# Substitutions in a nanobody against ribonuclease VapC

A helical proline stands out on this face of ribonuclease VapC, among leucines, isoleucines and a loop carrying glycine and methionine. The binder modelled against it is a nanobody. All structures and binding effects here are computed estimates, which only experiments could confirm.

Target sequence: MYILDTNVISAVRRPDRAPKVAAWLRGKAEQDLFLSVITLGEIERGIRLQDPRDPDFARDLRVWLDRTVLMFSDRLLPFEAEDARIWGQLSAAIGHNGADLMIAASALRHGATVVTGNVSDFAPTGAMLENPF

Starting nanobody: QVQLQESGGGLVQAGGSLRLSCTYSGQTSSIVAMGWFRQAPGKERETVATISVITGIPQYADAVKGRFTISRDNAKDTVYLEMNSLKPEDTAVYYCASLSKFSTTGEYENWGQGTQVTVSS

The predicted pose of the binder on its target:
Amino acid sequence: MYILDTNVISAVRRPDRAPKVAAWLRGKAEQDLFLSVITLGEIERGIRLQDPRDPDFARDLRVWLDRTVLMFSDRLLPFEAEDARIWGQLSAAIGHNGADLMIAASALRHGATVVTGNVSDFAPTGAMLENPF
Amino acid sequence: QVQLQESGGGLVQAGGSLRLSCTYSGQTSSIVAMGWFRQAPGKERETVATISVITGIPQYADAVKGRFTISRDNAKDTVYLEMNSLKPEDTAVYYCASLSKFSTTGEYENWGQGTQVTVSS
């Protein structure tokens, strides 16, 4: 079970710019690949911040996000009470409350590996990590 | 600096059980996770099980899930690996390792010397 971080799923939008990530994904069974609902929120935030800078690009990203949500519709991990309690433990120990800790909490809860290019953001959590970049 | 010492390896028949121990010492306040790893001859080192020092939540490789149990005794600064229903493919050198909160790579940085586990058919 793999939880794809924002930078992994974003890189797949342009596979020519992330050939190692694309190859890694082709080597995995689709049913083993999951997204956190927190990642949807992060991508949505990024799209909204992009809107005033480049509205055409923001529109393209929104179309892509809608397709991605449909593709993962049965593999979207909700953020539930058990996730939140683990997140609280991580937040207290590490000293911040960012989205990366929420994703790591879900990974610990589900026995999943976090797939990310930003391993330094996740390393303090103790979650299993894989860097496809 | 963190120092790690494994013990409990040996020869066991298939279907048998072993308990590995790993004692850790030194600057242990930086440890965020402990893990057991193994390397069979001619193969790359692989993760067996890890445990978060922060949450106490274990994670397991698929190959050992339901057969192996990782646990930690905070009072003794010791991590255990209970290995049940052992198979010949579990034969390897088993290493204990720790992950530092200062790690930028997510790689386990402090390693023990290893203990041999041999499972005969």
């Amino acid at each position: 079970m793999y939880i794809l971080d924002t930078n992994v799923i974003s890189a797949v939008r342009r596979p020519d710019r992330a050939p190692k990530v694309a190859a890694w994904l082709r080597g995995k069974a689709e049913q083993d690949l999951f997204l956190s609902v927190i990642t949807l929120g992060e991508i949505e935030r990024g799209i909204r911040l992009q809107d005033p800078r480049d509205p055409d690009f923001a529109r393209d990203l929104r179309v892509w996000l809608d397709r991605t949500v449909l593709m993962f519709s049965d593999r979207l991990l909700p953020f539930e009470a058990e996730d939140a309690r683990i997140w609280g433990q991580l937040s207290a120990a590490i000293g911040h409350n960012g989205a990366d800790l929420m994703i790591a909490a879900s990974a610990l809860r589900h026995g999943a590996t976090v797939v990310t290019g930003n391993v330094s953001d996740f390393a303090p959590t103790g979650a299993m990590l894989e860097n496809p970049f | 600096q963190v120092q790690l010492q494994e013990s409990g390896g040996g020869l066991v028949q298939a279907g048998g059980s072993l308990r590995l121990s790993c004692t850790y010492s030194g600057q242990t306040s930086s440890i965020v996770a402990m893990g057991w790893f193994r390397q069979a001859p001619g193969k790359e080192r692989e993760t067996v099980a890890t445990i978060s020092v922060i949450t106490g939540i274990p994670q397991y490789a698929d190959a050992v899930k339901g057969r192996f149990t990782i646990s930690r005794d905070n009072a003794k600064d010791t991590v255990y690996l209970e290995m049940n229903s052992l198979k010949p493919e579990d034969t390897a050198v088993y290493y204990c390792a720790s992950l530092s909160k200062f790690s930028t790579t997510g790689e386990y940085e402090n390693w023990g010397q290893g203990t041999q586990v041999t499972v005969s058919s």

Numbering is sequential along each chain, not an antibody scheme. Initially, the nanobody's V32 in CDR1 rests on target P124. In CDR2, I54, T55 and I57 cover target helix residues from I86 to I94, I57 and Q59 meet target L108, and T50 and Q59 meet target M128. Each mutant is built on, and compared with, the working design, the best so far.

## T105I

What happens when isoleucine replaces this CDR3 threonine?

Computed binding goes down, so T105 stays. Both side chains only graze target V119. Losing the hydroxyl adds no packing, but the contacts do not explain the decline.

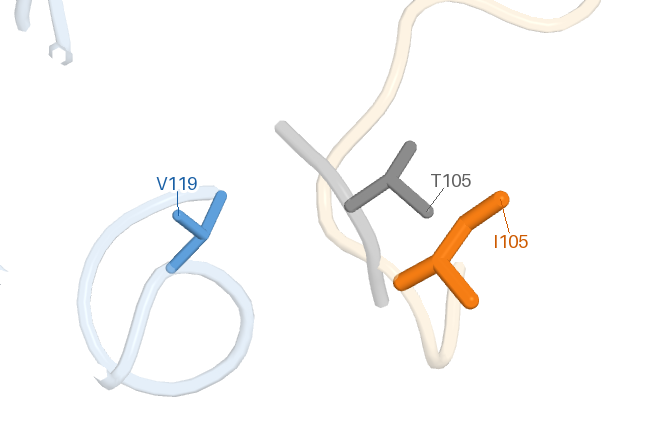
T105I beside target V119, with the old side chain gray, the new one orange and the target blue. These views use one predicted model apiece and draw its polar contacts as dashes; some don't hold up in repeat predictions, and the text doesn't count them.

## V32L and G106R

How does leucine in CDR1 fare together with arginine in CDR3?

The mutant is far inferior by the score and is dropped. Beforehand, V32 lies against target P124, and G106 skims target A123 and L129. Afterwards the nanobody cannot be placed reliably, and neither substitution can be singled out.

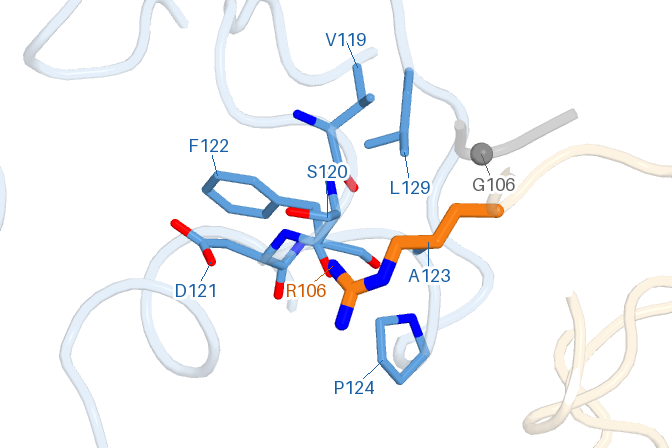
G106R laid onto the earlier pose, near target V119 to P124 and L129.

## L99G

What follows from removing this CDR3 side chain?

The mutant underperforms in silico, and L99 remains. Leucine lightly touches target A123 and G126, whereas glycine makes no consistent contact and the nanobody sits differently. Leucine may help support the loop's shape.

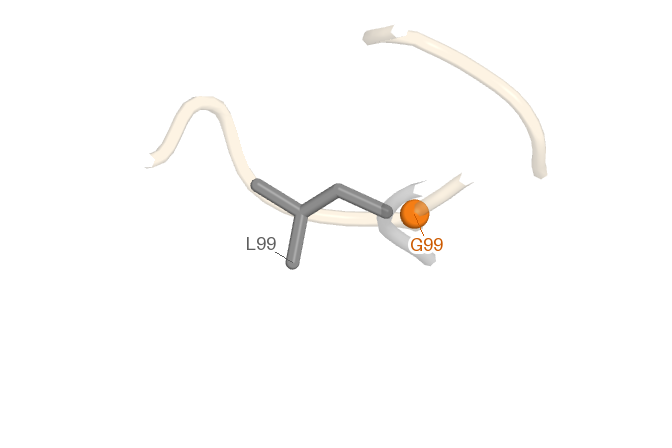
L99G, with the old binder laid onto the new pose and no target residue close enough to draw.

## T55H and T104S

What if threonines in CDR2 and CDR3 become histidine and serine?

Computed binding falls sharply, and both threonines stay. T55 nestles against target Q89 and L90, while T104 brushes target V119 and S120. The mutant has no dependable pose. Histidine's ring might crowd the helix, but the pair leaves the cause open.

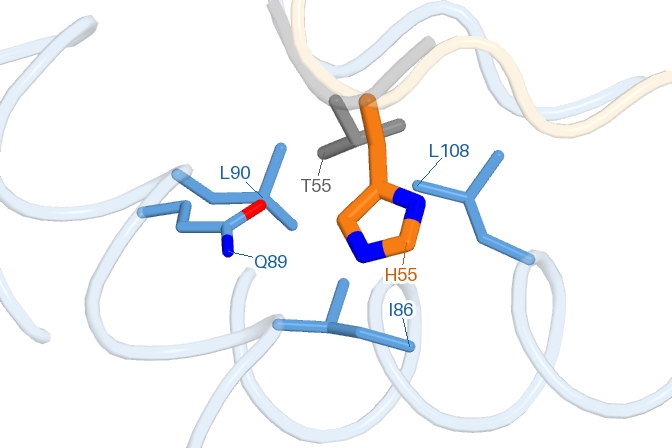
T55H with target I86, Q89, L90 and L108.

## G106F

How does the nanobody respond to phenylalanine at this CDR3 position?

The substitution is predicted to be strongly deleterious and is discarded. Glycine's faint contacts with target A123 and L129 give way to an uncertain placement. Both mutants with a large residue here fare badly, suggesting a need for glycine's small size or backbone freedom.

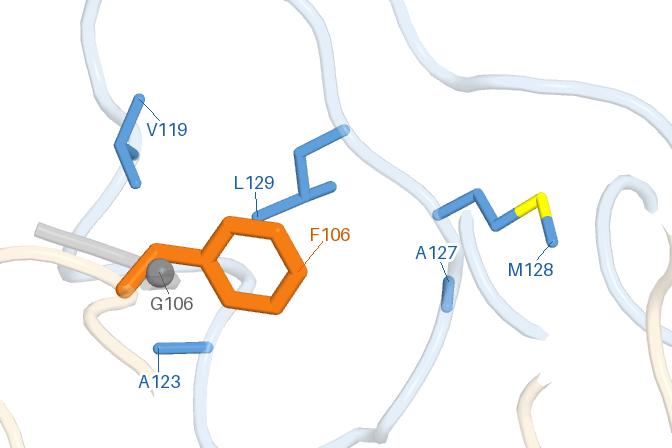
G106F with target V119, A123 and A127 to L129.

## K101W

What does exchanging a CDR3 lysine for tryptophan do?

The mutant underperforms badly in silico, so K101 stays. Lysine just reaches target P124, while tryptophan yields no trustworthy pose. Aromatic rings often stack on proline, but proximity alone does not ensure a fit.

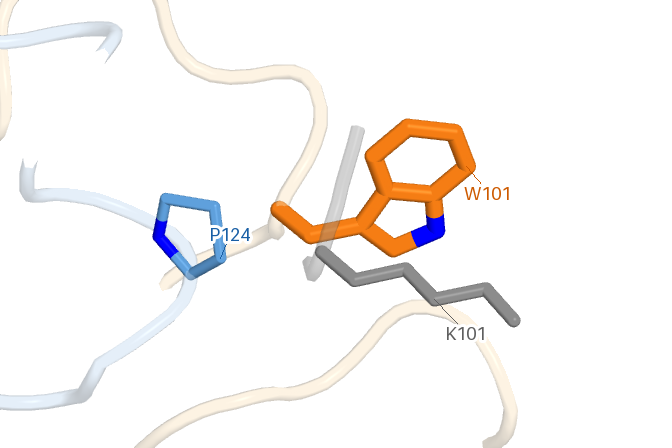
K101W beside target P124.

## V32I

What is the effect of one extra carbon on this CDR1 valine?

The mutant is inferior by the score, and valine is retained. Both residues lie against target P124, so the contacts leave the difference unexplained.

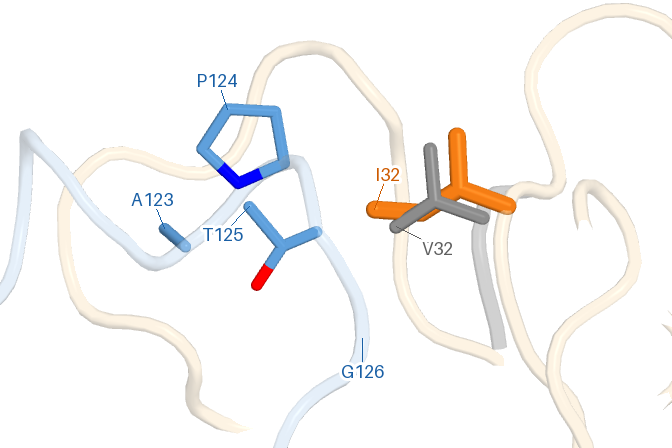
V32I with target A123 to G126.

## V32Y

How does tyrosine compare at the same position?

It is predicted to be about neutral, and the working design keeps valine. Tyrosine preserves the contact with target P124 and adds a hydrogen bond to the backbone of target A93. The cost of taking its hydroxyl out of water may offset that bond.

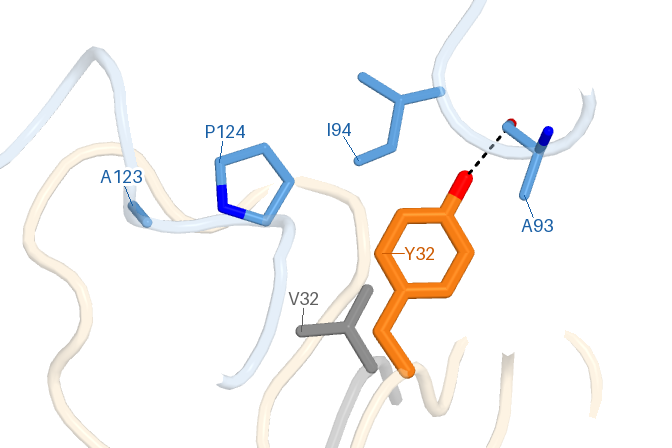
V32Y with target A93, I94, A123 and P124.

## A33V and T55V

What comes of placing valines in both CDR1 and CDR2?

Computed binding goes up, and both join the working design. Where A33 only grazes target G126, V33 presses against it and target P124. V55 keeps threonine's contacts with target Q89 and L90, with a methyl in place of the hydroxyl.

Elsewhere, nanobody T47 now meets target M128, and nanobody T50 hydrogen-bonds to the backbone of target G126. Nanobody Q59 trades its bonds to the target backbone at A112 and M128 for one at L108. Closer nonpolar packing plausibly helps, though neither valine can be credited alone.

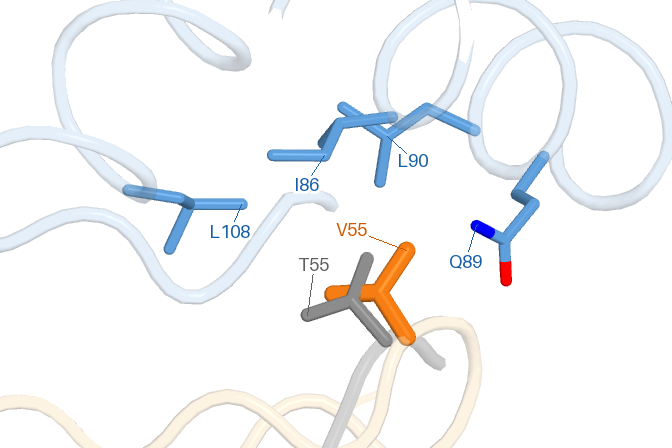
T55V with target I86, Q89, L90 and L108.

## G56N

What happens when this CDR2 glycine becomes asparagine?

The mutant outperforms the working design in silico and replaces it. Neither residue makes lasting contact with the target, so the contacts offer no explanation. An effect on loop conformation is possible.

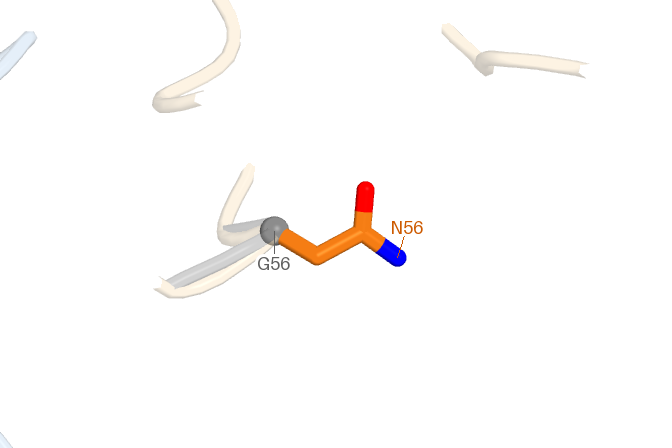
G56N, with no target residue close enough to draw.

## L99I

How does moving the branch point of this CDR3 side chain play out?

The substitution is predicted to be deleterious, so leucine stays. In the working design L99 sits against target A123 and P124, and isoleucine does too. Branching nearer the backbone may suit the local shape less well.

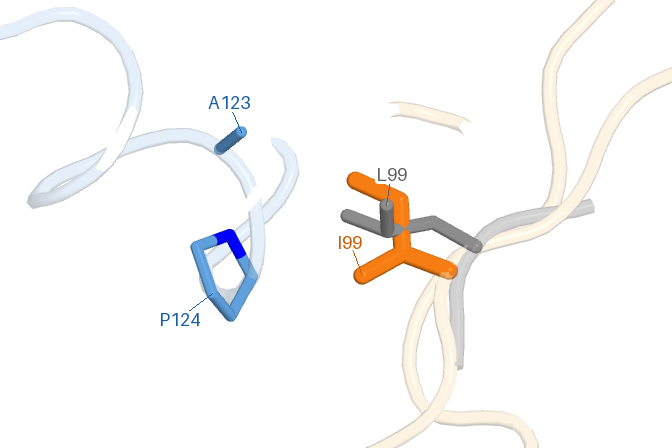
L99I with target A123 and P124.

## V55D

What does aspartate do at this CDR2 position?

Computed binding drops steeply, and V55 is kept. Valine lies on target Q89 and L90, whereas the aspartate mutant has no reliable placement. Burying a charge beside leucine is probably costly, at a spot that accepts uncharged threonine and valine.

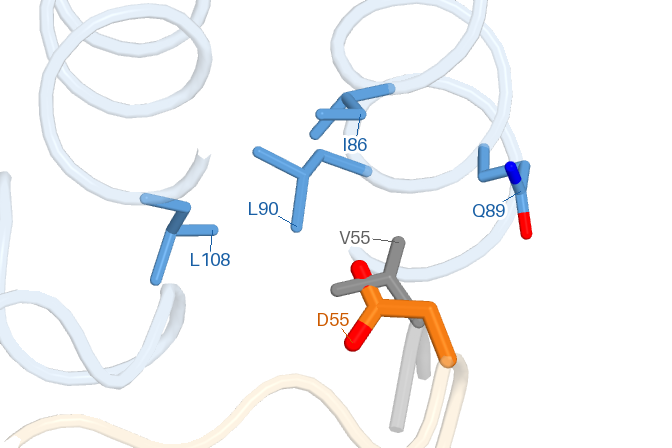
V55D laid onto the earlier pose, near target I86, Q89, L90 and L108.

## V33I and S52F

How do isoleucine in CDR1 and phenylalanine in CDR2 perform together?

The pair is far inferior by the score and is set aside. V33 fits against target P124 and G126, and S52 skims target L90 and T125. With both enlarged, no convincing pose emerges. Crowding could come from either substitution.

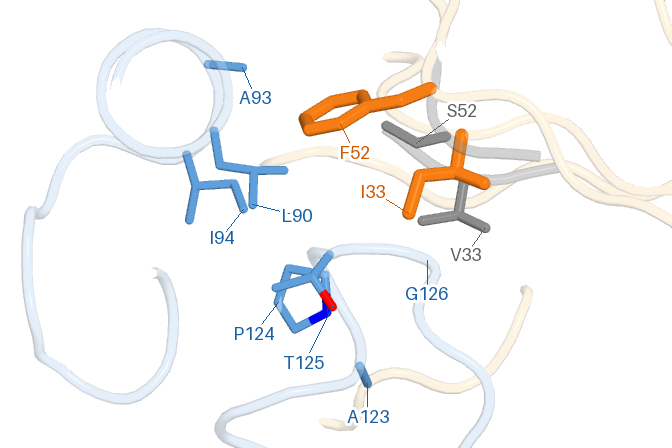
V33I and S52F with target L90, A93, I94 and A123 to G126.

## S52E

What if that CDR2 serine alone changes, to glutamate?

Computed binding goes down, so serine remains. Serine's light contacts give way to packing against target L108, T125 and G126, and the pose shifts. Nanobody V32 gains target G126, and nanobody V55 gains target I86.

However, three nanobody contacts vanish: V33 on target P124, T47 on target M128, and T50's hydrogen bond to target G126. The longer side chain seems to gain its contacts by displacing more useful ones.

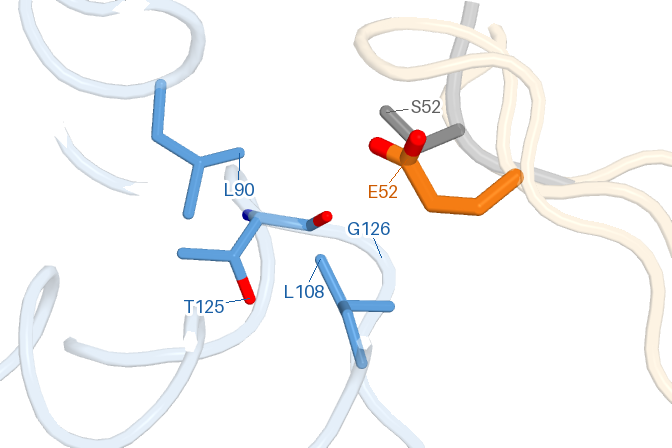
S52E with target L90, L108, T125 and G126.

## S52R

How does a positive charge fare there?

The mutant underperforms by a wide margin in silico and is dropped. Unlike serine, arginine leans on target L108 and G126, hydrogen-bonding to the latter's backbone. In the shifted pose, nanobody V32 and K101 pack against target G126 and P124 respectively, but the same three contacts disappear. Opposite charges cause the same losses, which points to size.

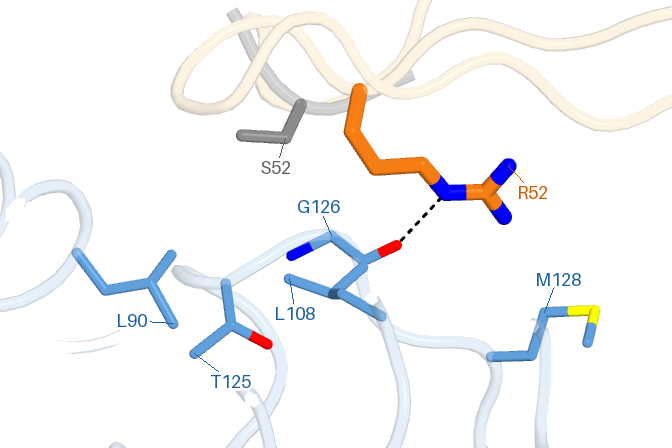
S52R with target L90, L108, T125, G126 and M128.

## S52D and K101D

What results from aspartates in both CDR2 and CDR3?

The pair is predicted to be highly deleterious, and neither is kept. S52 lightly touches target L90 and T125, and K101 now brushes target A93. The mutant's placement is uncertain, and the effects of the two charge changes cannot be separated.

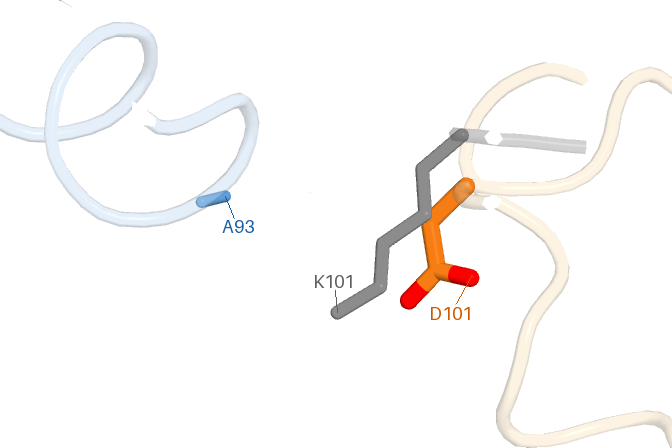
K101D laid onto the earlier pose, near target A93.

## Q59S

What follows when this CDR2 glutamine is shortened to serine?

The mutant is superior by the score and becomes the working design. Glutamine contacts target L108 and M128 and hydrogen-bonds to the L108 backbone. Serine keeps the M128 contact but bonds to the backbone of target G126, as nanobody T50 does. A short side chain loses less freedom on binding, which may explain the gain.

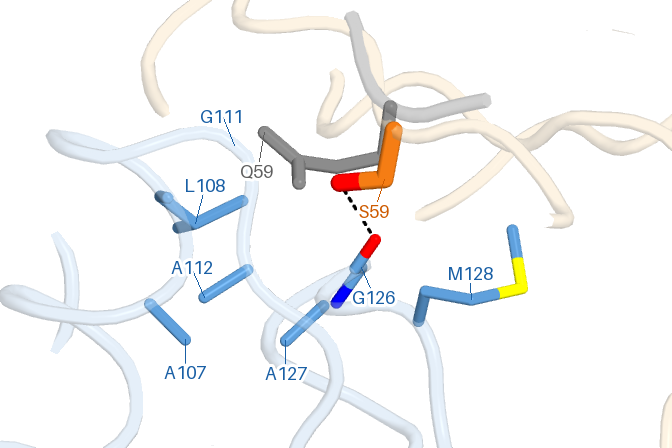
Q59S with target residues including L108, G126 and M128.

## S52Y

With S59 in place, how does tyrosine do at CDR2 position 52?

Computed binding goes far down, and serine stays. Instead of grazing target L90 and T125, the residue presses on target L108 and G126. The pose shifts, and nanobody V33, T47 and T50 lose the same contacts as with glutamate and arginine. An uncharged ring repeating this pattern strengthens the case for limited room.

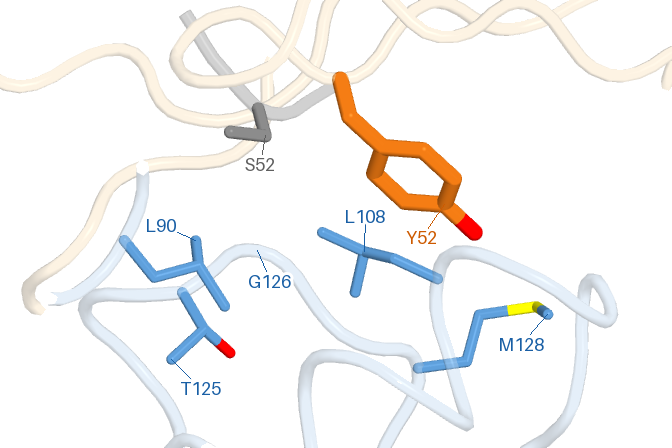
S52Y with target L90, L108, T125, G126 and M128.

## The design with A33V, T55V, G56N and Q59S

The best design overall carries these four substitutions. It is far superior to the start by the score, and its interface is predicted with confidence.

Final nanobody: QVQLQESGGGLVQAGGSLRLSCTYSGQTSSIVVMGWFRQAPGKERETVATISVIVNIPSYADAVKGRFTISRDNAKDTVYLEMNSLKPEDTAVYYCASLSKFSTTGEYENWGQGTQVTVSS

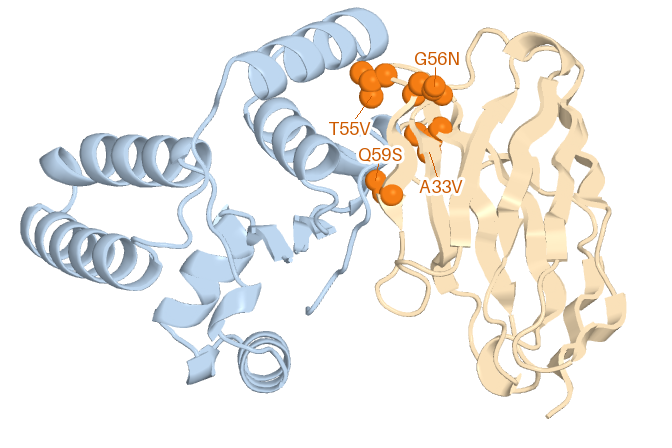
The final complex, with the target pale blue, the binder pale orange and the side chains from A33V, T55V, G56N and Q59S as orange spheres.

## What VapC wants from a binder

The predictions favor aliphatic side chains over the target's helices. Nanobody V32, V33 and L99 surround target P124, while nanobody I54, V55 and I57 together cover target I86, Q89, L90, A93, I94 and L108. Shape appears to matter, since isoleucine underperforms at both 32 and 99, although tyrosine is tolerated at 32.

Along the target's loop, they favor short hydroxyl-bearing residues: nanobody T50 and S59 hydrogen-bond to the backbone of target G126, while S59 and framework T47 rest on target M128. Framework D62 and K65 add hydrogen bonds to target Y2 and the target G111 backbone, respectively. Asparagine is preferred to glycine at nanobody position 56, despite making no steady contact.

In the nanobody, the predictions argue against enlarging S52 or G106, placing aspartate at 55, stripping L99 to glycine, or introducing tryptophan at 101 or isoleucine at 105. Extra contacts appear to be a poor trade when they disturb the fit around target P124, G126 and M128.